# Shaping a nanobody against prophage pi2 protein 38

Our target is prophage pi2 protein 38 from Clostridia, and the sequence we use may be just one domain of it. The site combines a helical stretch, a neighboring strand and nearby loops, offering exposed rings and prolines alongside polar and acidic side chains.

The target sequence: MTQPEFYNLIQSAGYPVVYHSFKASEEDPTKPPYIIYLITGSNNIGADNKVKVKINKYRVELYTSKKDLEAEQSLENVFDNASIFYDKVEVYIDTESMLQIIYEVEI

The starting nanobody: QVQLVESGGGLVQVGGSLRLSCVVSGSDFSTSYVGWYRQAPGKRREMVADIASNGKINYAGSVKGRFTISRDNAKKTSYLQMNNVKPEDTGVYYCRLLYMENYWGQGTQVTVSS

The predicted pose of the binder on its target:
């Protein structure tokens, strides 16, 4: 799935989506819940010394001000309805007083 | 190039109304998050209202019931209707577009006078 296609998919969860491509020097006034995503690499399927299927690795981070099952469910429904496998990790960010839900997706 | 041009700012009396416009070029506006933010002198830029790509609308508590955000996809334009304005609404109002990247307009000044 191309980056534009993936962006369109995850923004359908109904929260702001920002690409995490820049240093923290740029202040973003976006309030939780919001989604940050980035491309972390590729895991392409090859044959005959060529790329046959292009697969991107996406890291999708959902930020919430407290545990927010509705926000998690909204994003997970997007993945489930698209038949996308994901791994999930939850992290609390003490310095921001925010919950970070990290989804690892290969598509 | 994505460009955002705000207009409609100016001087307005307390309790009055003003309509801001943001014309977007160079982007697929219909699938984008669009938002209105404001910045008073010496303060951080804050969200006023936004529309997610799925049409969900949110307002800051301080403007809820007084301001209305809308979009016209055919004209690639977002509107912020400001009713019953207060002195606290004074500031520079910025249009924001989120599609793949974060885009800001140059801002339009709104000044509420008594």
């Amino acid at each position: 799935m191309t980056q534009p296609e993936f962006y369109n998919l995850i923004q359908s969860a109904g929260y702001p989506v920002v690409y995490h491509s820049f240093k923290a020097s740029e202040e973003d006034p976006t309030k939780p819940p919001y989604i940050i995503y980035l491309i972390t690499g590729s895991n392409n399927i090859g044959a005959d010394n060529k790329v046959k299927v292009k697969i991107n690795k996406y890291r999708v981070e959902l930020y919430t001000s407290k545990k927010d099952l509705e926000a998690e469910q909204s994003l997970e429904n997007v993945f489930d309805n698209a038949s996308i496998f994901y791994d999930k990790v939850e992290v609390y960010i003490d310095t921001e007083s925010m919950l970070q839900i990290i989804y690892e997706v290969e598509i | 190039q994505v460009q955002l041009v705000e207009s409609g700012g100016g001087l307005v009396q307390v309790g009055g109304s003003l309509r801001l416009s943001c014309v977007v070029s160079g982007s697929d506006f219909s699938t984008s998050y669009v938002g209105w933010y404001r910045q008073a002198p010496g303060k951080r830029r804050e969200m006023v209202a936004d529309i997610a790509s799925n049409g969900k609308i949110n307002y800051a508590g301080s403007v809820k019931g007084r301001f209305t955000i809308s979009r016209d996809n055919a004209k690639k334009t977002s509107y912020l209707q400001m009713n019953n304005v207060k002195p606290e609404d004074t500031g520079v109002y910025y249009c924001r577009l989120l599609y793949m990247e974060n885009y800001w307009g140059q801002g339009t000044q709104v000044t509420v006078s008594s």

We number each chain sequentially, without an antibody numbering scheme. All structures and binding effects here are computed predictions, and experiments might tell a different story.

At the outset, the nanobody's CDR1 and CDR2 loops sit by target Q11, G14 and P16. CDR3 reaches from target P4 and Y7 across to D28 and T30, while framework residues meet target E27 and P29. Each variant makes one replacement in the running best and is compared with it.

## 1. M100G

We begin in CDR3, where M100 rests against target Q3, P4 and Y7. Replacing it with glycine is predicted to diminish binding, and we keep the starting design. The variant's placement is too uncertain to read contacts from. Presumably it loses nonpolar cover for the helix, and glycine may also loosen the loop.

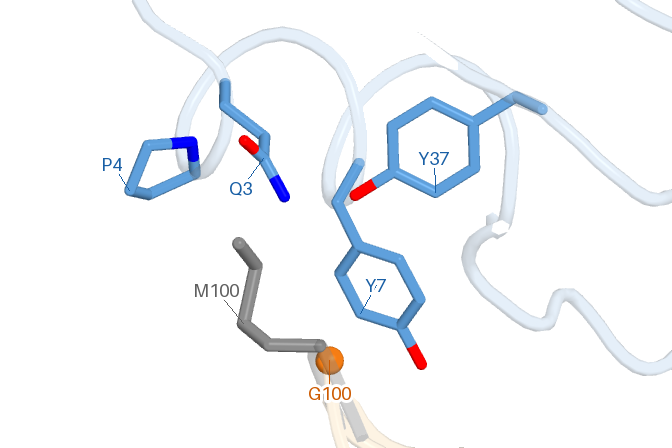
M100G near target Q3, P4, Y7 and Y37, with the old side chain in gray, the new in orange and target residues in blue. In every panel, a dashed line is a polar contact in that particular model; only those that persist from model to model count as bonds in the text.

## 2. N102V

Further along CDR3, N102 has no consistent contact with the target. Valine here is predicted to boost binding, and this variant becomes the running best.

V102 lies against target F22. Elsewhere, binder T31 engages target N8 and binder Y33 reaches target Y15, while hydrogen bonds from the T31 backbone and from Y99 disappear. A compact nonpolar residue probably suits these surroundings better than an amide, though the wider shifts may contribute.

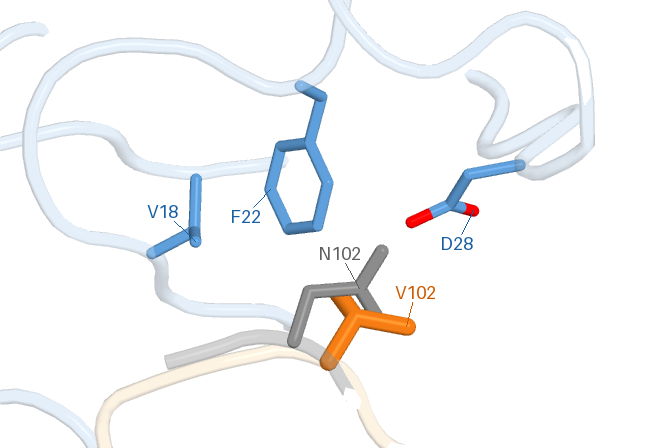
N102V with target V18, F22 and D28.

## 3. A52T

In CDR2, A52 sits against target G14. With threonine, predicted affinity is far lower, so alanine stays. No reliable binding arrangement emerges. A target glycine lets a partner come very close to the backbone, so there may simply be no room for a branched side chain.

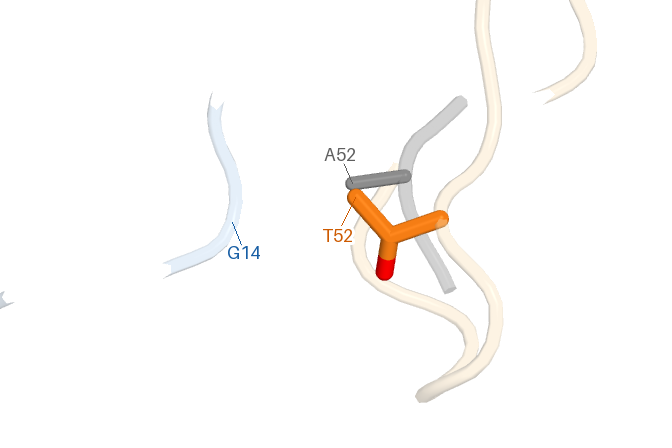
A52T beside target G14.

## 4. L98F

Back in CDR3, L98 touches target P16, V17, V18 and F22, and its backbone hydrogen-bonds to target Y7. Phenylalanine leaves predicted affinity about the same, and we keep leucine. F98 retains the backbone bond but packs only against target P16. Apparently a bigger side chain need not find more surface.

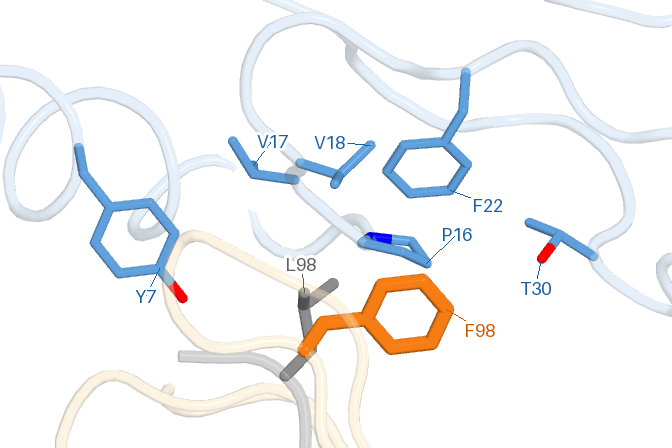
L98F among target Y7, P16, V17, V18, F22 and T30.

## 5. Y33F

Y33, in CDR1, leans on target Y15 and P16. Removing its hydroxyl with phenylalanine is predicted to make little difference to binding, and the running best stands. Both contacts survive, which suggests that nonpolar packing is what counts here.

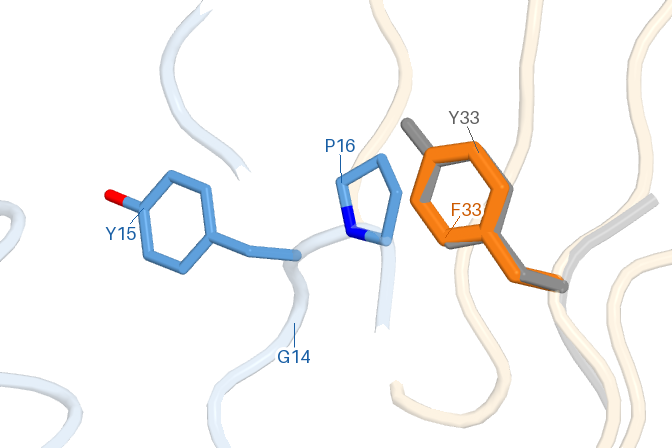
Y33F with target G14, Y15 and P16.

## 6. L98V

Now L98, with its contacts from target P16 through F22, becomes valine. This replacement is predicted to stabilize the complex, and we carry it forward alongside N102V.

V98 keeps target P16 and the backbone bond to target Y7 but gives up the other packing. Meanwhile, binder M100 gains a backbone-to-backbone hydrogen bond with target Y19. Phenylalanine shed the same packing without benefit, so the likely advantage is valine's smaller, beta-branched shape, which may let CDR3 settle against the target strand.

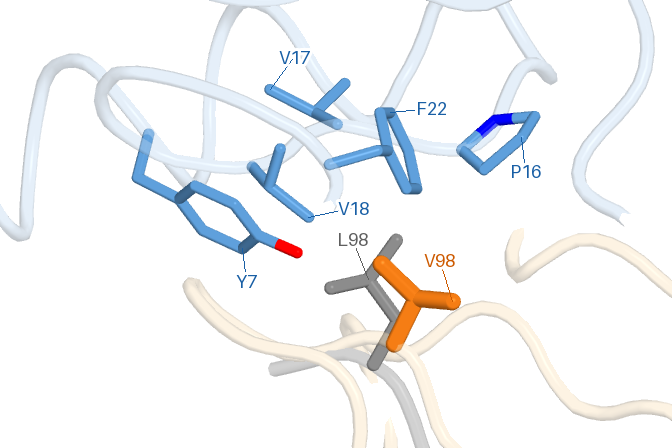
L98V among target Y7, P16, V17, V18 and F22.

## 7. N54S

N54, in CDR2, only grazes target S12, A13 and G14. Serine is predicted to diminish binding sharply, so asparagine remains. S54 just brushes target G14, and such faint contacts do not explain the size of the effect. Asparagine often supports tight turns, and it may be shaping this loop.

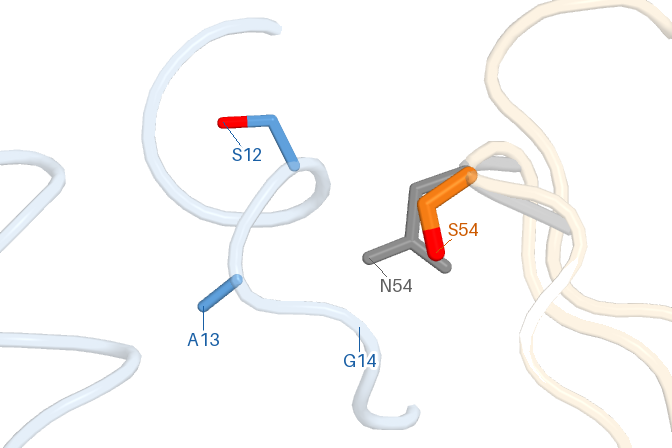
N54S near target S12, A13 and G14.

## 8. Y99W

In CDR3, Y99 packs against target Y7. With tryptophan, predicted affinity is essentially unchanged, and we stay with tyrosine. W99 meets the same target ring, so either aromatic seems able to supply the needed surface.

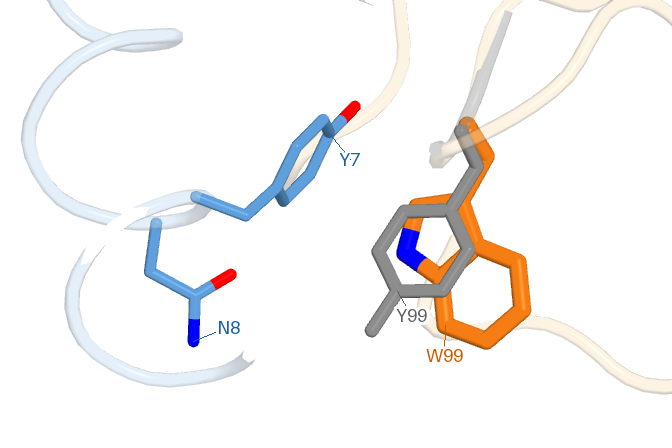
Y99W beside target Y7 and N8.

## 9. V102Y

We return to V102, which touches target F22, and put in tyrosine. The replacement is predicted to destabilize the complex, so we retain valine.

Y102 leaves target F22, packs against target V18 and D28, and hydrogen-bonds to D28. Binder W104 shifts from target D28 to P29. The large ring may crowd this corner, at a cost the new hydrogen bond does not repay.

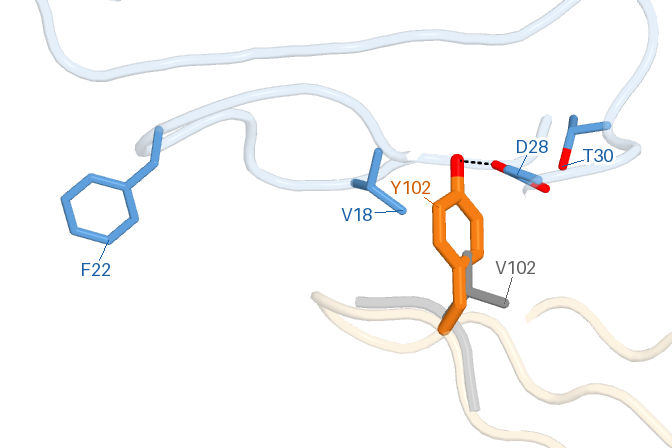
V102Y with target V18, F22, D28 and T30.

## 10. S53G

S53, in CDR2, hydrogen-bonds to target Q11. Changing it to glycine gives a much lower predicted affinity, and serine stays.

G53 has no lasting contact, and binder T31 stops packing on target Q11. New backbone bonds from binder T31 and V98 to that glutamine evidently do not compensate. Serine probably provides both a well-placed polar group and a stiffer loop.

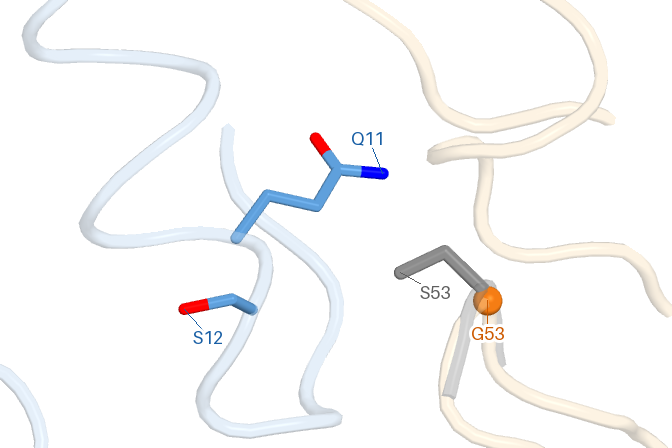
S53G near target Q11 and S12.

## 11. Y99G

Next we take Y99, the partner of target Y7, down to glycine. Binding is predicted to diminish, and the running best is unchanged.

G99 hardly reaches target Y7 and V17. Its neighbors suffer too: V98 loses target P16, and M100 loses its backbone bonds to target Y7 and Y19. An aromatic residue here appears to help position the surrounding stretch of CDR3.

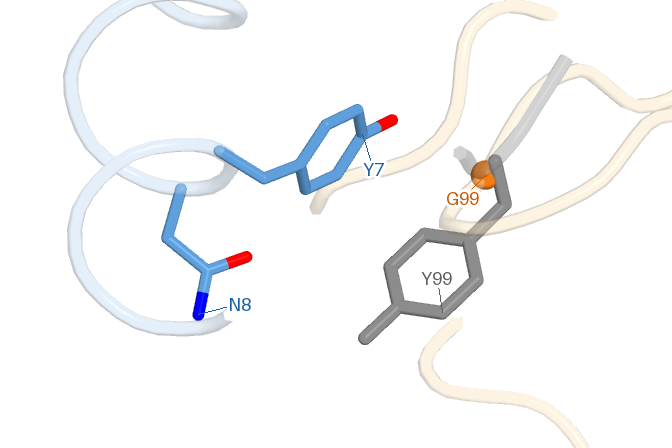
Y99G beside target Y7 and N8.

## 12. Y33K

Here Y33, resting on target Y15 and P16, becomes lysine. This is predicted to destabilize the complex severely, so we keep tyrosine. The variant cannot be placed with confidence. A plausible reason is the cost of burying a charge against a largely nonpolar patch.

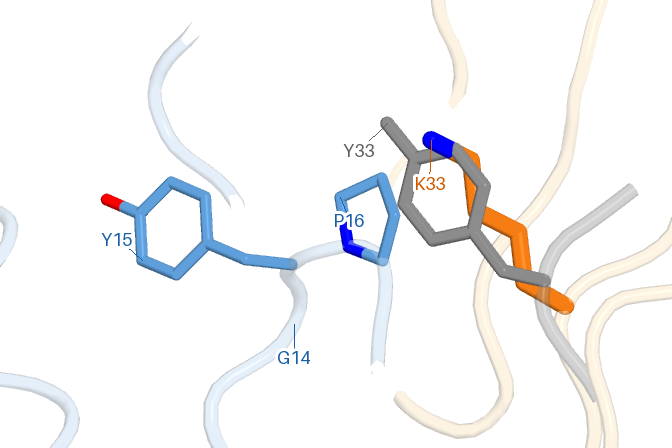
Y33K with target G14, Y15 and P16.

## 13. T31N

T31, in CDR1, packs against target N8 and Q11 and hydrogen-bonds to N8. With asparagine, predicted affinity is higher, and T31N joins the running best.

N31 still packs on target N8 but now hydrogen-bonds to target Q11. Binder Y99 picks up a bond to target N8, and binder W104 meets target P29. A longer side chain without threonine's beta branch may fit more comfortably along this helix.

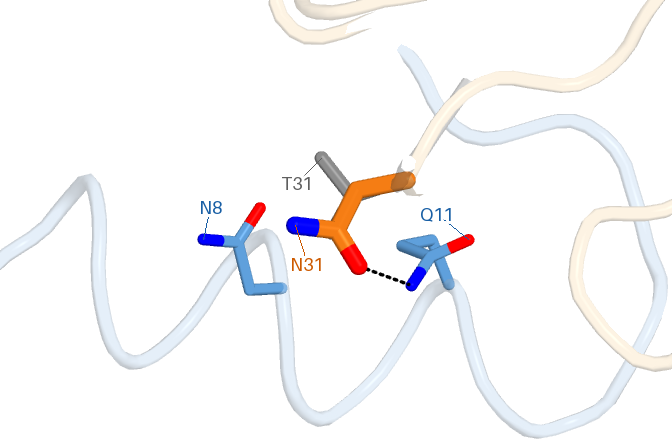
T31N beside target N8 and Q11.

## 14. N31R

We now exchange N31, with its packing on target N8 and bond to target Q11, for arginine. Predicted affinity holds about steady, and asparagine stays. R31 packs against both residues without that hydrogen bond, and binder M100 loses its backbone bond to target Y19. Neither bond looks indispensable in this setting.

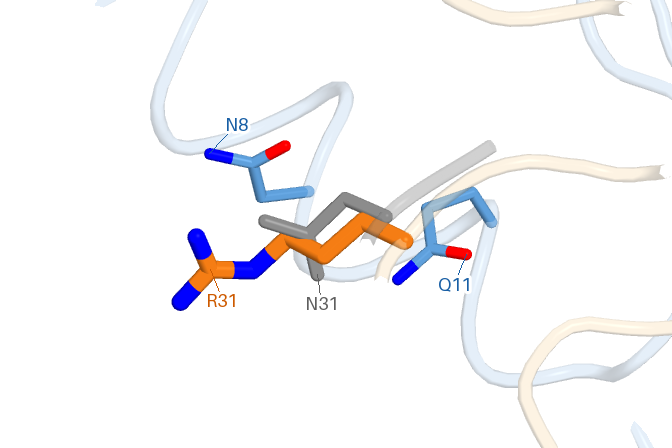
N31R beside target N8 and Q11.

## 15. I57T

I57, in CDR2, makes no sustained contact with the target. Threonine is predicted to leave binding much as it is, so we keep isoleucine. T57 also stays clear of the target. A salt bridge appears between binder K56 and target E70 but seems to add little, perhaps because water weakens exposed charge pairs.

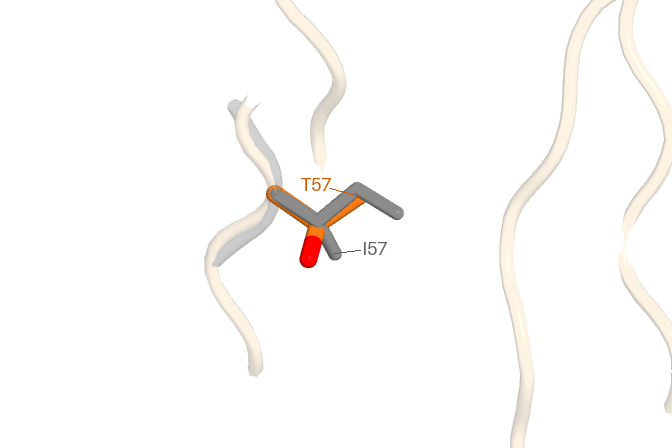
I57T, with no target residue close enough to be drawn.

## 16. N31L

This time N31, which meets target N8 and Q11, becomes leucine. The complex is predicted to be about as stable, and we retain asparagine. Like arginine, L31 packs on both residues, and the bond from binder M100 to target Y19 disappears. Polar, charged and nonpolar residues all serve, suggesting that shape matters more than polarity here.

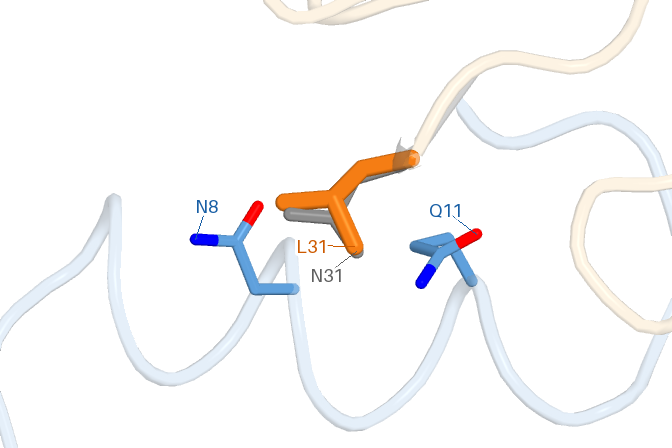
N31L beside target N8 and Q11.

## 17. Y33M

Methionine now replaces Y33 over target Y15 and P16. Predicted affinity hardly moves, and tyrosine remains. M33 keeps both contacts, while binder N54 bonds to the backbone of target S12 and binder K56 packs on target Y15. The patch apparently accepts an uncharged, hydrophobic side chain with or without a ring.

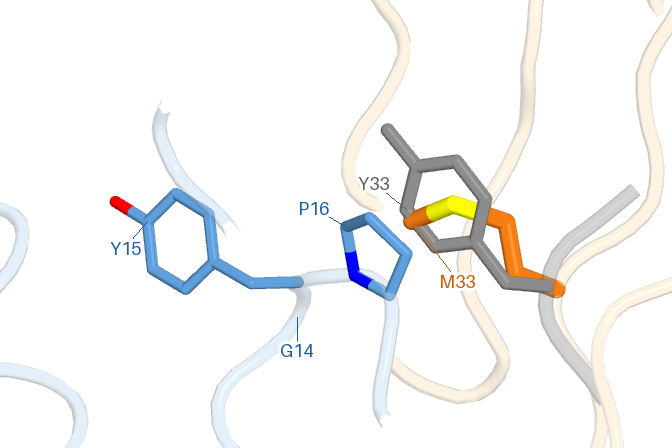
Y33M with target G14, Y15 and P16.

## 18. V102P

At V102, which rests against target F22, we introduce proline. The predicted effect on binding is negligible, and valine stays. P102 only skims target V18, so touching target F22 is apparently not essential. Being compact and nonpolar may matter more.

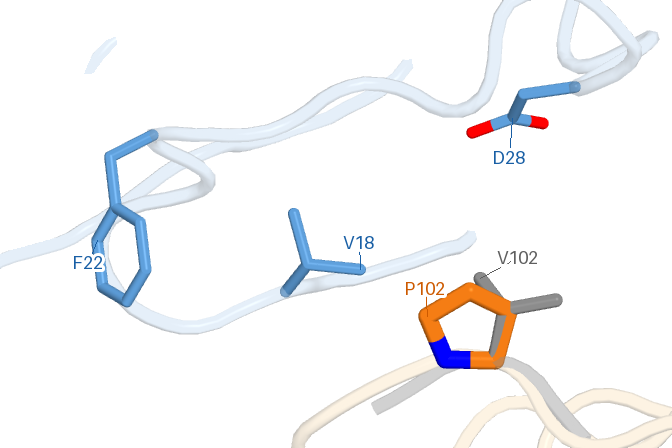
V102P with target V18, F22 and D28.

## What this target wants from a binder

The best design overall carries T31N, L98V and N102V. Its predicted affinity is far higher than that of the starting nanobody, and its interface is modelled with confidence.

The final sequence: QVQLVESGGGLVQVGGSLRLSCVVSGSDFSNSYVGWYRQAPGKRREMVADIASNGKINYAGSVKGRFTISRDNAKKTSYLQMNNVKPEDTGVYYCRLVYMEVYWGQGTQVTVSS

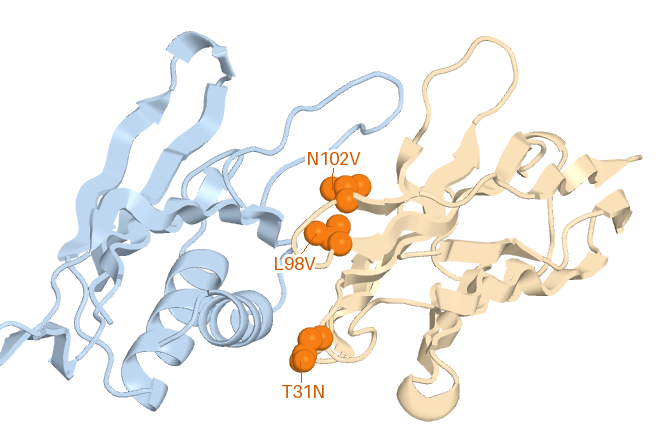
The whole final complex, with the target in pale blue, the binder in pale orange and the side chains that differ from the start as orange spheres.

In CDR3, the predictions favor an aromatic residue at 99 against target Y7 and methionine at 100 against target P4 and Y7. They favor compact nonpolar residues on either side: valine at 98 on target P16, and valine or proline at 102.

In CDR1, they favor tyrosine, phenylalanine or methionine at 33 over target Y15 and P16. Position 31, beside target N8 and Q11, does about equally well with asparagine, arginine or leucine. In CDR2, they favor tiny A52 against target G14, S53 bonded to target Q11, and N54 despite its faint contacts.

The modelled interface also has binder R96 forming a salt bridge with target D28 and a hydrogen bond to T30, binder K56 bonded to target Y15, and framework Y37 and W104 on target P29. No variant tests these positions.

Finally, the predictions argue against glycine at 53, 99 or 100, lysine at 33, serine at 54, and added bulk such as threonine at 52 or tyrosine at 102. On this surface, they favor a side chain that fits over one that merely adds contacts.